Reading a binder interface, one substitution at a time

The target is the PglD N-terminal domain-containing protein from Bacteroidota, and the binder is a 75-residue minibinder. Every change in binding described here, like every structure, comes from a computer model and not from a laboratory measurement.

Target sequence: MMKLYIVGAGNVGGYIAYHAEEMGEYKLCGFLDDDETKLGIEIYHLPVIGNVGYLLNTTKEVAVVIAIANSVVKKFIVNKLSQNKLIRFPAFIHPSVWIGKNVKVGDGAIIYPGVTINYEAFIGNFVTINMNSTIGHNCNLMDYSTLSPGVDCGGFTQLGEQSFLGIGSSTLQSVKIGQNTIVGGGAMVIDDIPDNVIAAGVPAKVIKYH

Starting binder sequence: MIKPGEKIDLAKLREWVEEELGLSPDDYEIYVFRDGDVTYYFVAEADEDGFAPEDVLIFEVKNGRVQSIEEFEAR

The two are predicted to dock like this:
Amino acid sequence: MMKLYIVGAGNVGGYIAYHAEEMGEYKLCGFLDDDETKLGIEIYHLPVIGNVGYLLNTTKEVAVVIAIANSVVKKFIVNKLSQNKLIRFPAFIHPSVWIGKNVKVGDGAIIYPGVTINYEAFIGNFVTINMNSTIGHNCNLMDYSTLSPGVDCGGFTQLGEQSFLGIGSSTLQSVKIGQNTIVGGGAMVIDDIPDNVIAAGVPAKVIKYH
Amino acid sequence: MIKPGEKIDLAKLREWVEEELGLSPDDYEIYVFRDGDVTYYFVAEADEDGFAPEDVLIFEVKNGRVQSIEEFEAR
Repeated sequence: MMKLYIVGAGNVGGYIAYHAEEMGEYKLCGFLDDDETKLGIEIYHLPVIGNVGYLLNTTKEVAVVIAIANSVVKKFIVNKLSQNKLIRFPAFIHPSVWIGKNVKVGDGAIIYPGVTINYEAFIGNFVTINMNSTIGHNCNLMDYSTLSPGVDCGGFTQLGEQSFLGIGSSTLQSVKIGQNTIVGGGAMVIDDIPDNVIAAGVPAKVIKYH
Repeated sequence: MIKPGEKIDLAKLREWVEEELGLSPDDYEIYVFRDGDVTYYFVAEADEDGFAPEDVLIFEVKNGRVQSIEEFEAR
């Protein structure tokens, strides 16, 4: 049974701490955090047992879940930890998730209860798909993107790297949402959205450029 | 204002965030990552309830002193 460590003790970390046994055969060891004031403190009934850098020196294969919602922080930590090939980043897919045929799910993905993913969708590495979101057929969710609860993606939607779909937002079929782009909660995306913007509303319109 | 060369630790950084950025303790998170003798502090606004993360400040610290400060603005 592979040892599992959790990086991040916020809401995502709590979800993993409570439900990891439902998503794979792991020995859940505890949280890792580089804030020394947390060492030995129990969070979600699991102790903070050491520093994140502890993993860089492992000589045994271990599993790590990066339970940090912020994609910039998550990507930075993943890049550092990936220097040790013995560190694995399995996907954590809740058993209630319905997955259609020929779907691919990348490393480090976290897919919450109630999500449905239709056939031939591609879920990139370190993608988070929150509760009750629907992913249409042939969608492509690029690395480090995030879907909030209740997001509906029409078929063939493309979501760029590190992009964010706010709670209750939706897309029509075949829209492309660029990288590093934020779609506000409740928005309805009917046309392509460029890279590096914030879009909001019904229909979604660009309201800010980066 | 924190500048390269200044001494910083987690406690001073929290104080700076609350005083200079005007954020309450519930409105931000500081992530700490140690890589050898370098410590990274990530100051991120705590908005995970359907709001996109806006900005992340990254403090690279060595021997207790700031080496660089980067800002990653949400796009």

Where does the starting binder sit? Its first two strands carry much of the modelled contact. Binder Tyr31 packs against target Ile68 and Val73, binder Phe33 against target Val52 and Lys80, and binder Phe42 against target Val73 and Phe76. Beside this greasy patch lies a charged edge. There, binder Arg34 pairs with target Glu36, and binder Asp35 pairs with target Lys80. Farther along, binder Ala52 and Pro53 meet target Phe164, and the binder's C-terminal end lies near target Asn180 and His210. Each trial below changes the parent sequence, meaning the best design so far. Try to answer each question before reading on.

Is V32I/R75H expected to increase the affinity of the binder for the target? Yes, an increase is expected, and both substitutions are carried forward. Residue 32 is on the binder's first strand, where valine packs on target Asp34; isoleucine reaches Asp35 as well. Near the C-terminus, Arg75 packs on target Asn180, while His75 packs on Tyr209 and His210 and its backbone hydrogen-bonds to His210. Binder Ala52 loses its packing on target Ile182. The likely reason for the gain is broader contact at both places, though the pair cannot be split.

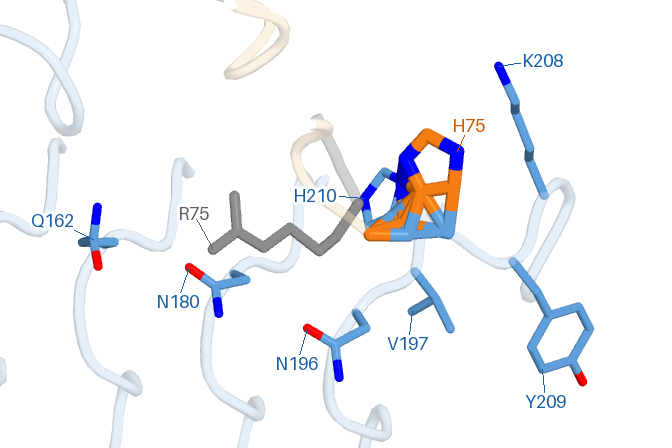
Close-up of R75H with the old side chain in gray, the new one in orange and target residues in blue, including Asn180, Lys208, Tyr209 and His210. These views use one predicted model apiece and draw its polar contacts as dashes; some don't hold up in repeat predictions, and the text doesn't count them.

Should P53I be considered a gain-of-binding variant? No, binding is predicted to be neutral, so Pro53 stays. This loop residue's backbone hydrogen-bonds to target Asn70 in the parent sequence. With isoleucine that bond is gone, only a slight contact with target Ile182 remains, and the whole pose shifts. The shift may make up for the lost bond elsewhere, but the contacts do not show how.

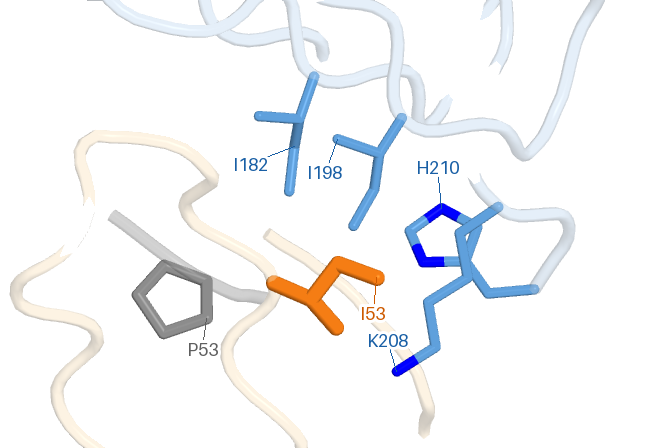
Close-up of P53I with target residues Ile182, Ile198, Lys208 and His210.

Characterise the binding outcome of E54D. Unchanged binding is predicted, and Glu54 is kept. This loop residue hydrogen-bonds to target Ser71, and the aspartate that replaces it has no steady contact with the target. Aspartate carries the same charge on a shorter side chain, which probably explains the lost reach. The bond itself seems to add little to the predicted binding.

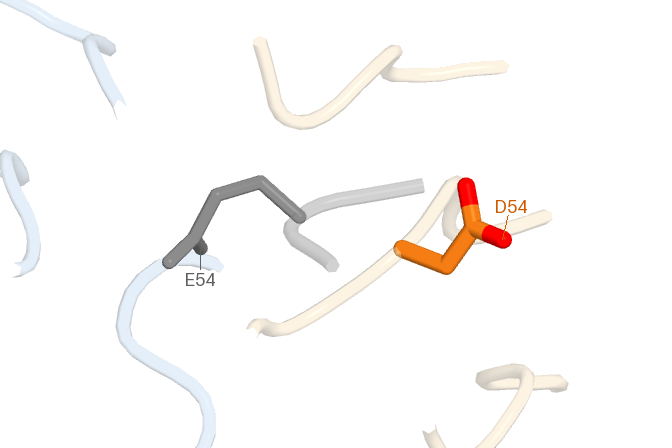
Close-up of E54D, with the old binder laid onto the new pose and no target residue close enough to be drawn.

Rank Y31W/I32H against the parent sequence: which is predicted to bind the target more strongly? The parent sequence, by a large margin, so both substitutions are dropped. Yet the contacts look much the same. Trp31 still packs on target Ile68 and Val73, as tyrosine did. His32 still packs on target Asp34 and Asp35, and its side chain adds hydrogen bonds to their backbones. Binder Arg34, however, loses its side-chain bond to the backbone of Asp34. Tryptophan's extra bulk may fit poorly in a space that suits tyrosine, but the contacts do not settle it, and either substitution could be to blame.

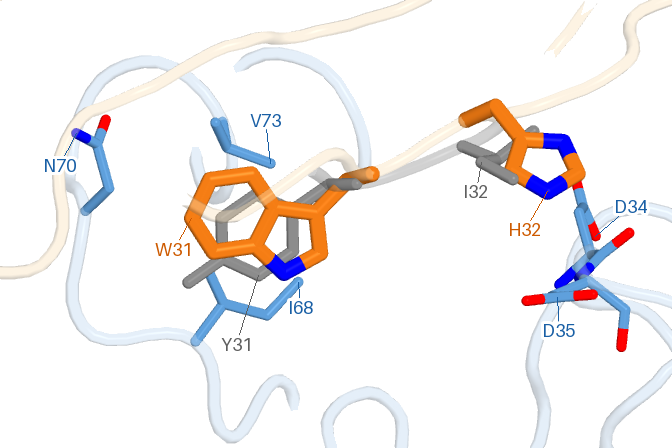
Close-up of Y31W/I32H with target residues Asp34, Asp35, Ile68, Asn70 and Val73.

Is D35E/I58Q expected to increase the affinity of the binder for the target? Yes, an increase is expected, and both substitutions join the parent sequence. On the first strand, Asp35 forms a salt bridge with target Lys80. Glu35 keeps that salt bridge and also packs along the lysine, as a longer side chain with the same charge plausibly would. Residue 58, on the third strand, trades a slight contact with target Val72 for a slight one with Phe76. Binder His75 also gains packing on target Ile182. The better contact at residue 35 is the clearer clue, not proof of where the gain comes from.

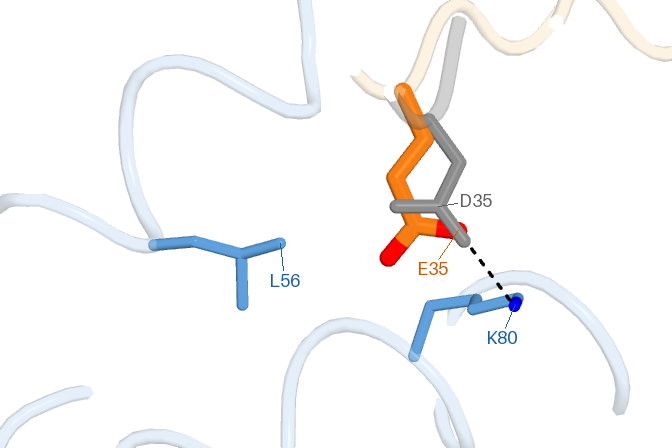
Close-up of D35E with target residues Leu56 and Lys80.

Should R34W/E35W be considered a gain-of-binding variant? No, it is predicted to lose binding, and heavily; the parent sequence stands. Trp34 packs on target Asp34, Glu36 and Asn51, but it gives up arginine's side-chain hydrogen bond to the backbone of Asp34. Trp35 packs on target Leu56, Lys80 and Gln83, but the salt bridge with Lys80 is gone. More surface is touched, and the prediction is still far worse. A likely reason is that uncharged rings cannot replace charged side chains on this charged edge.

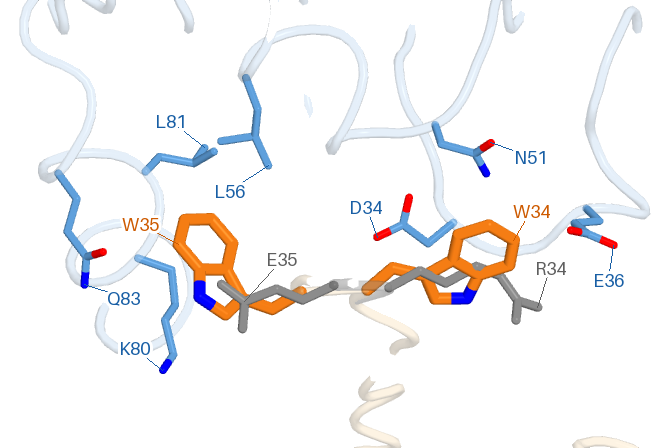
Close-up of R34W/E35W with target residues including Asp34, Glu36, Asn51, Leu56, Lys80 and Gln83.

Characterise the binding outcome of E35G/A74V. Impaired binding is predicted, and neither substitution is kept. Gly35 has no side chain to reach target Lys80, so both the salt bridge and the packing disappear. In the C-terminal loop, Val74 picks up slight contacts with target Val72, Asn180, Ile182 and His210, where alanine had none that were steady. The loss at residue 35 probably outweighs these touches, although the two substitutions were made together.

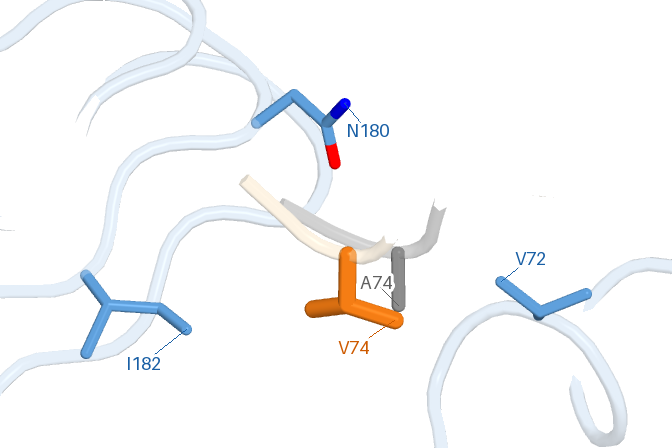
Close-up of A74V with target residues Val72, Asn180 and Ile182.

Rank E48R/F51E against the parent sequence: which is predicted to bind the target more strongly? The variant appears stronger, and both substitutions are carried forward. Here the contacts give little help. Loop residue 48 has no steady contact with the target as glutamate or as arginine. Residue 51, in the same loop, goes from no steady contact to a slight one with target Phe164. Nearby, binder Ala52 packs on target Ile182 again. Any benefit may therefore be indirect, and its source remains unclear.

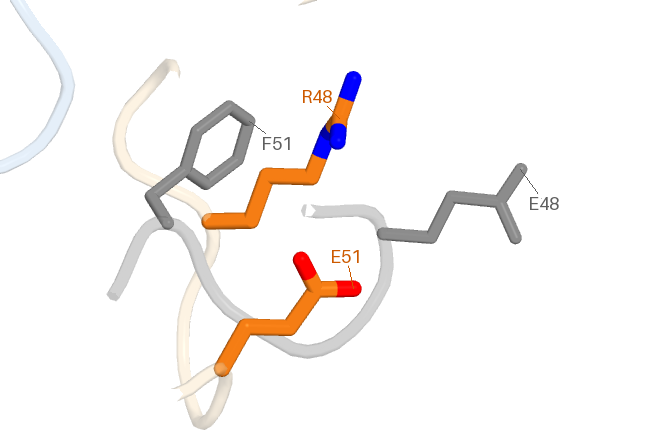
Close-up of E48R/F51E, with the old binder laid onto the new pose and no target residue close enough to be drawn.

Is E54G/F72D expected to increase the affinity of the binder for the target? No; no change is expected, and the parent sequence keeps Glu54 and Phe72. Residue 54 touches target Asn70 only slightly, before and after. Residue 72, on the fourth strand, packs on target Val72 both as phenylalanine and as aspartate. Swapping a greasy ring for a charged group beside a valine might be expected to cost something, but no cost is predicted. The aromatic ring does not seem essential here.

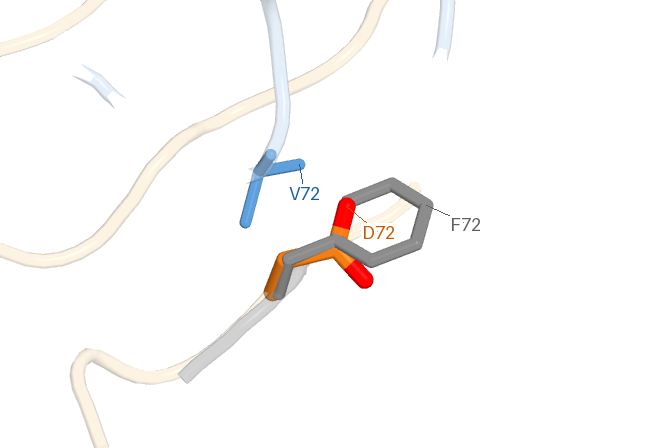
Close-up of F72D with target residue Val72.

Should A44V/E73Q be considered a gain-of-binding variant? No, binding is predicted to be neutral, and neither substitution is adopted. On the second strand, Val44 packs on target Asn70, which alanine touches only slightly. In the C-terminal loop, residue 73 stays in slight contact with target His210 either way. Glutamine is uncharged but still polar, which may be why the swap is tolerated.

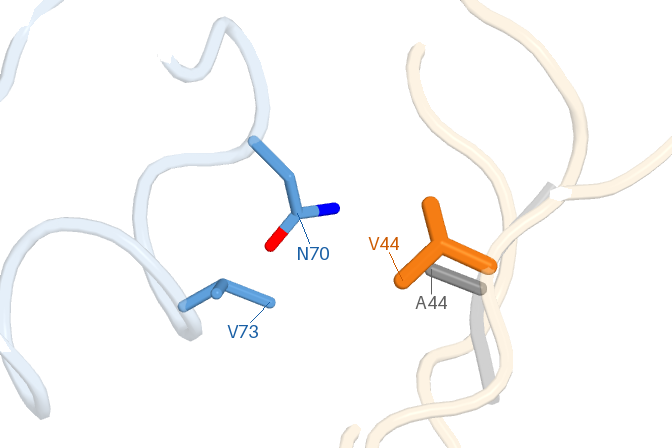
Close-up of A44V with target residues Asn70 and Val73.

Characterise the binding outcome of F33L/D47H. Badly impaired binding is predicted, and the parent sequence stands. Phe33, on the first strand, packs on target Val52, Gly53, Phe76 and Lys80. Leu33 keeps most of that set, losing Gly53 and gaining Ile77. Residue 47, in a loop, packs on target Ala69 as aspartate and as histidine. Binder Val56 loses its packing on target Val72. Leucine lacks the broad, flat ring of phenylalanine, a plausible reason for the drop, but D47H may share the blame.

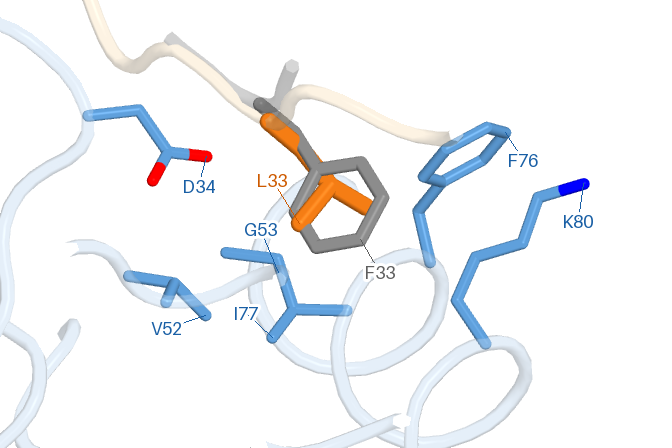
Close-up of F33L with target residues Asp34, Val52, Gly53, Phe76, Ile77 and Lys80.

Rank A44V/A74E against the parent sequence: which is predicted to bind the target more strongly? Neither; they look equivalent, so both alanines remain. Val44 again packs on target Asn70, with no overall gain. Residue 74 swaps a slight contact with target Ile182 for a slight one with Lys208. Glutamate's negative charge could suit a lysine, but so light a contact probably counts for little.

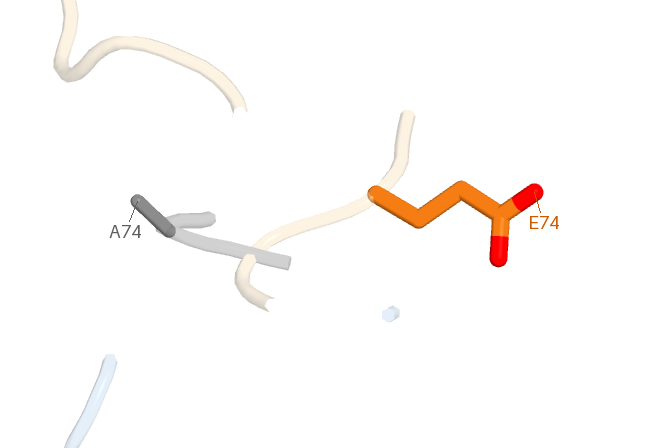
Close-up of A74E, with the old binder laid onto the new pose and no target residue close enough to be drawn.

Is F42A/A52E expected to increase the affinity of the binder for the target? No; a large decrease is expected, and the parent sequence is unchanged. Phe42, on the second strand, packs on target Val73 and Phe76, and loop residue Ala52 packs on target Phe164 and Ile182. For the variant, the model finds no placement it can trust, so there are no new contacts to compare. Both substitutions take greasy surface away from greasy neighbors, which probably weakens the hold, but their shares cannot be told apart.

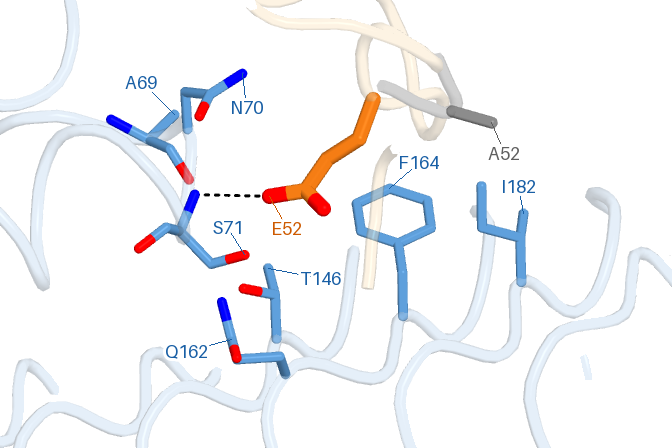
Close-up of A52E with target residues including Ala69, Asn70, Ser71, Phe164 and Ile182.

Should Y31V/F42Y be considered a gain-of-binding variant? No, it is predicted to lose binding by a large margin, and both original residues stay. Val31 still packs on target Ile68 and Val73, and Tyr42 still packs on target Val73 and Phe76. Binder Phe33 gains packing on target Ile77, while Ala52 loses target Phe164. The list of contacts hardly explains so large a drop. One possibility is that valine fills less space than tyrosine, while tyrosine at 42 brings a polar group into a greasy patch.

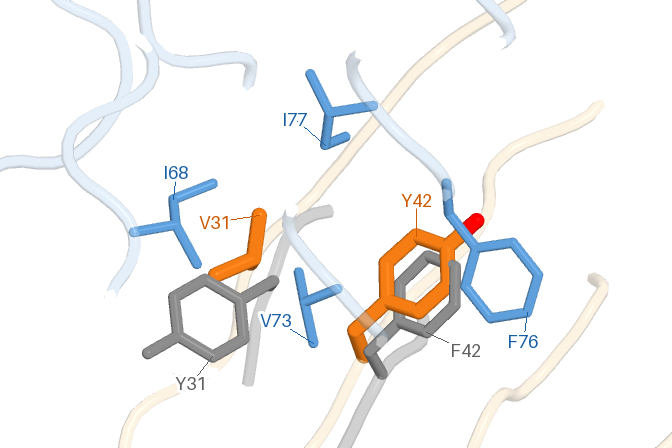
Close-up of Y31V/F42Y with target residues Ile68, Val73, Phe76 and Ile77.

Characterise the binding outcome of E71I. Improved binding is predicted, and Ile71 is carried forward. This is a single substitution, so the gain belongs to it, yet residue 71, on the fourth strand, has no steady contact with the target before or after. The new contacts are elsewhere: binder Glu45 hydrogen-bonds to and packs on target Asn70, and the backbone of binder Asp47 hydrogen-bonds to target Asn11. Isoleucine is generally at home in strands, so it may help by steadying the binder itself.

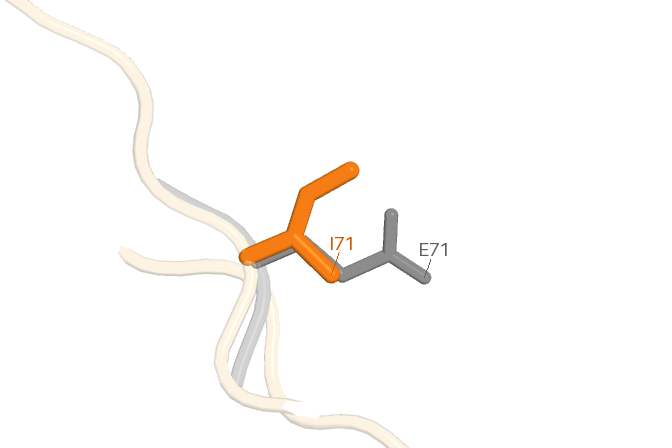
Close-up of E71I, with no target residue close enough to be drawn.

Rank A44S/E73I against the parent sequence: which is predicted to bind the target more strongly? The parent sequence, by a wide margin, so neither substitution is kept. Residue 44 touches target Asn70 slightly either way. Glu73 hydrogen-bonds to and packs on target His210, and Ile73 has no steady contact. The Glu45 and Asp47 contacts seen in the previous trial vanish too. A greasy side chain cannot make the hydrogen bond that glutamate makes, which probably contributes to the loss.

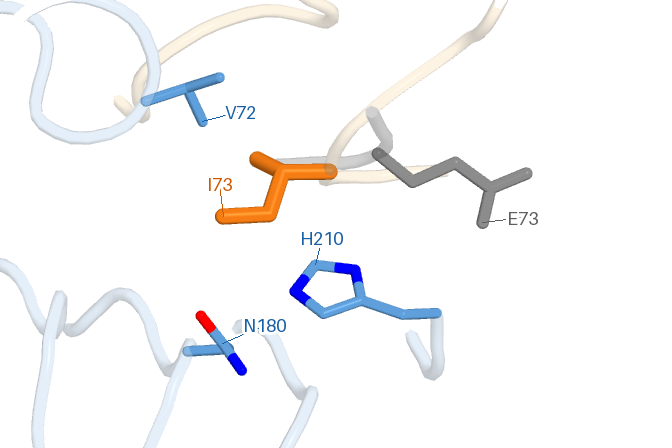
Close-up of E73I with target residues Val72, Asn180 and His210.

Is E45N/H75N expected to increase the affinity of the binder for the target? No; no change is expected, and Glu45 and His75 are kept. Asn45, on the second strand, loses the hydrogen bond and packing on target Asn70. His75 packs on target Val197, Ile198, Lys208 and His210; Asn75 packs on Asn196 and His210 and hydrogen-bonds to His210. Binder Asp47 gives up its side-chain bond to the backbone of target Asn11 and packs on Ala69 instead. The new bond at residue 75 may offset some of what is lost.

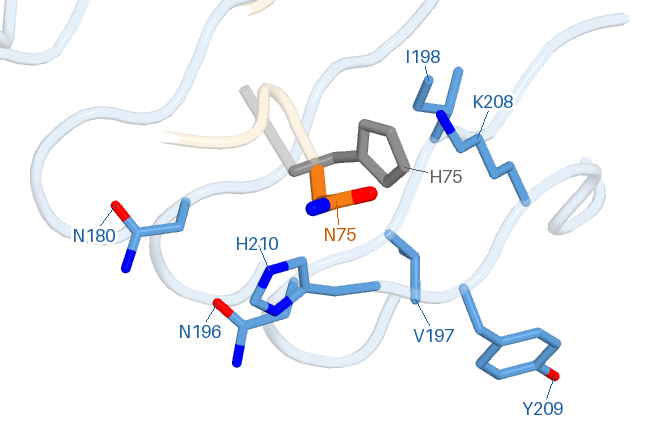
Close-up of H75N with target residues Asn180, Asn196, Val197, Ile198, Lys208, Tyr209 and His210.

The best design is therefore the parent sequence that entered this last trial. It carries V32I, D35E, E48R, F51E, I58Q, E71I and R75H, and it is predicted to bind far more strongly than the starting binder.

Final binder sequence: MIKPGEKIDLAKLREWVEEELGLSPDDYEIYIFREGDVTYYFVAEADRDGEAPEDVLQFEVKNGRVQSIEIFEAH

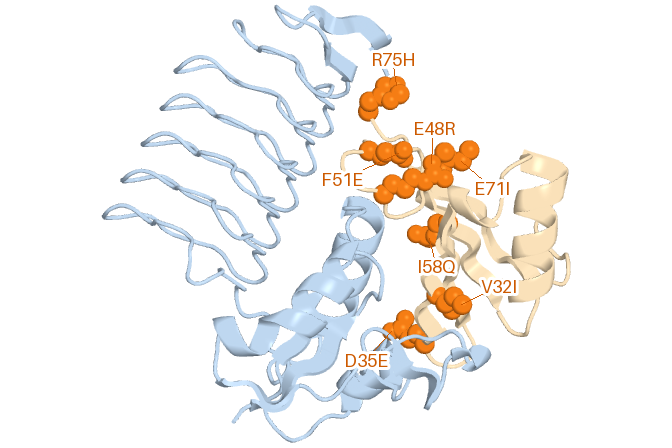
The whole final complex, with the target in pale blue, the binder in pale orange and the side chains that differ from the start as orange spheres.

What does this target want from a binder? The predictions favor aromatic side chains against the greasy patch formed by target Val52, Ile68, Val73 and Phe76: tyrosine at binder position 31 and phenylalanine at 33 and 42. Every replacement tried at these three positions came with a large predicted loss, even when most contacts survived, though always alongside a second substitution.

At the charged edge, position 35 favors an acid that can reach target Lys80, with glutamate preferred to aspartate. Glycine and tryptophan there both came with losses. Arginine at 34 is worth keeping for its bonds to target Asp34, and isoleucine at 32 sits well beside Asp34 and Asp35. These readings also rest on paired substitutions.

Near target His210, the predictions favor a polar side chain at position 73, where glutamine is tolerated and isoleucine appears in a losing pair. Position 75 accepts histidine or asparagine. Positions 53, 54 and 72 tolerate the changes tried, so they are reasonable places to vary. Finally, E71I shows that a residue need not touch the target to improve the prediction. What to avoid is trading a salt bridge for sheer bulk, shrinking or altering the central aromatics, or judging a substitution by its contact list alone.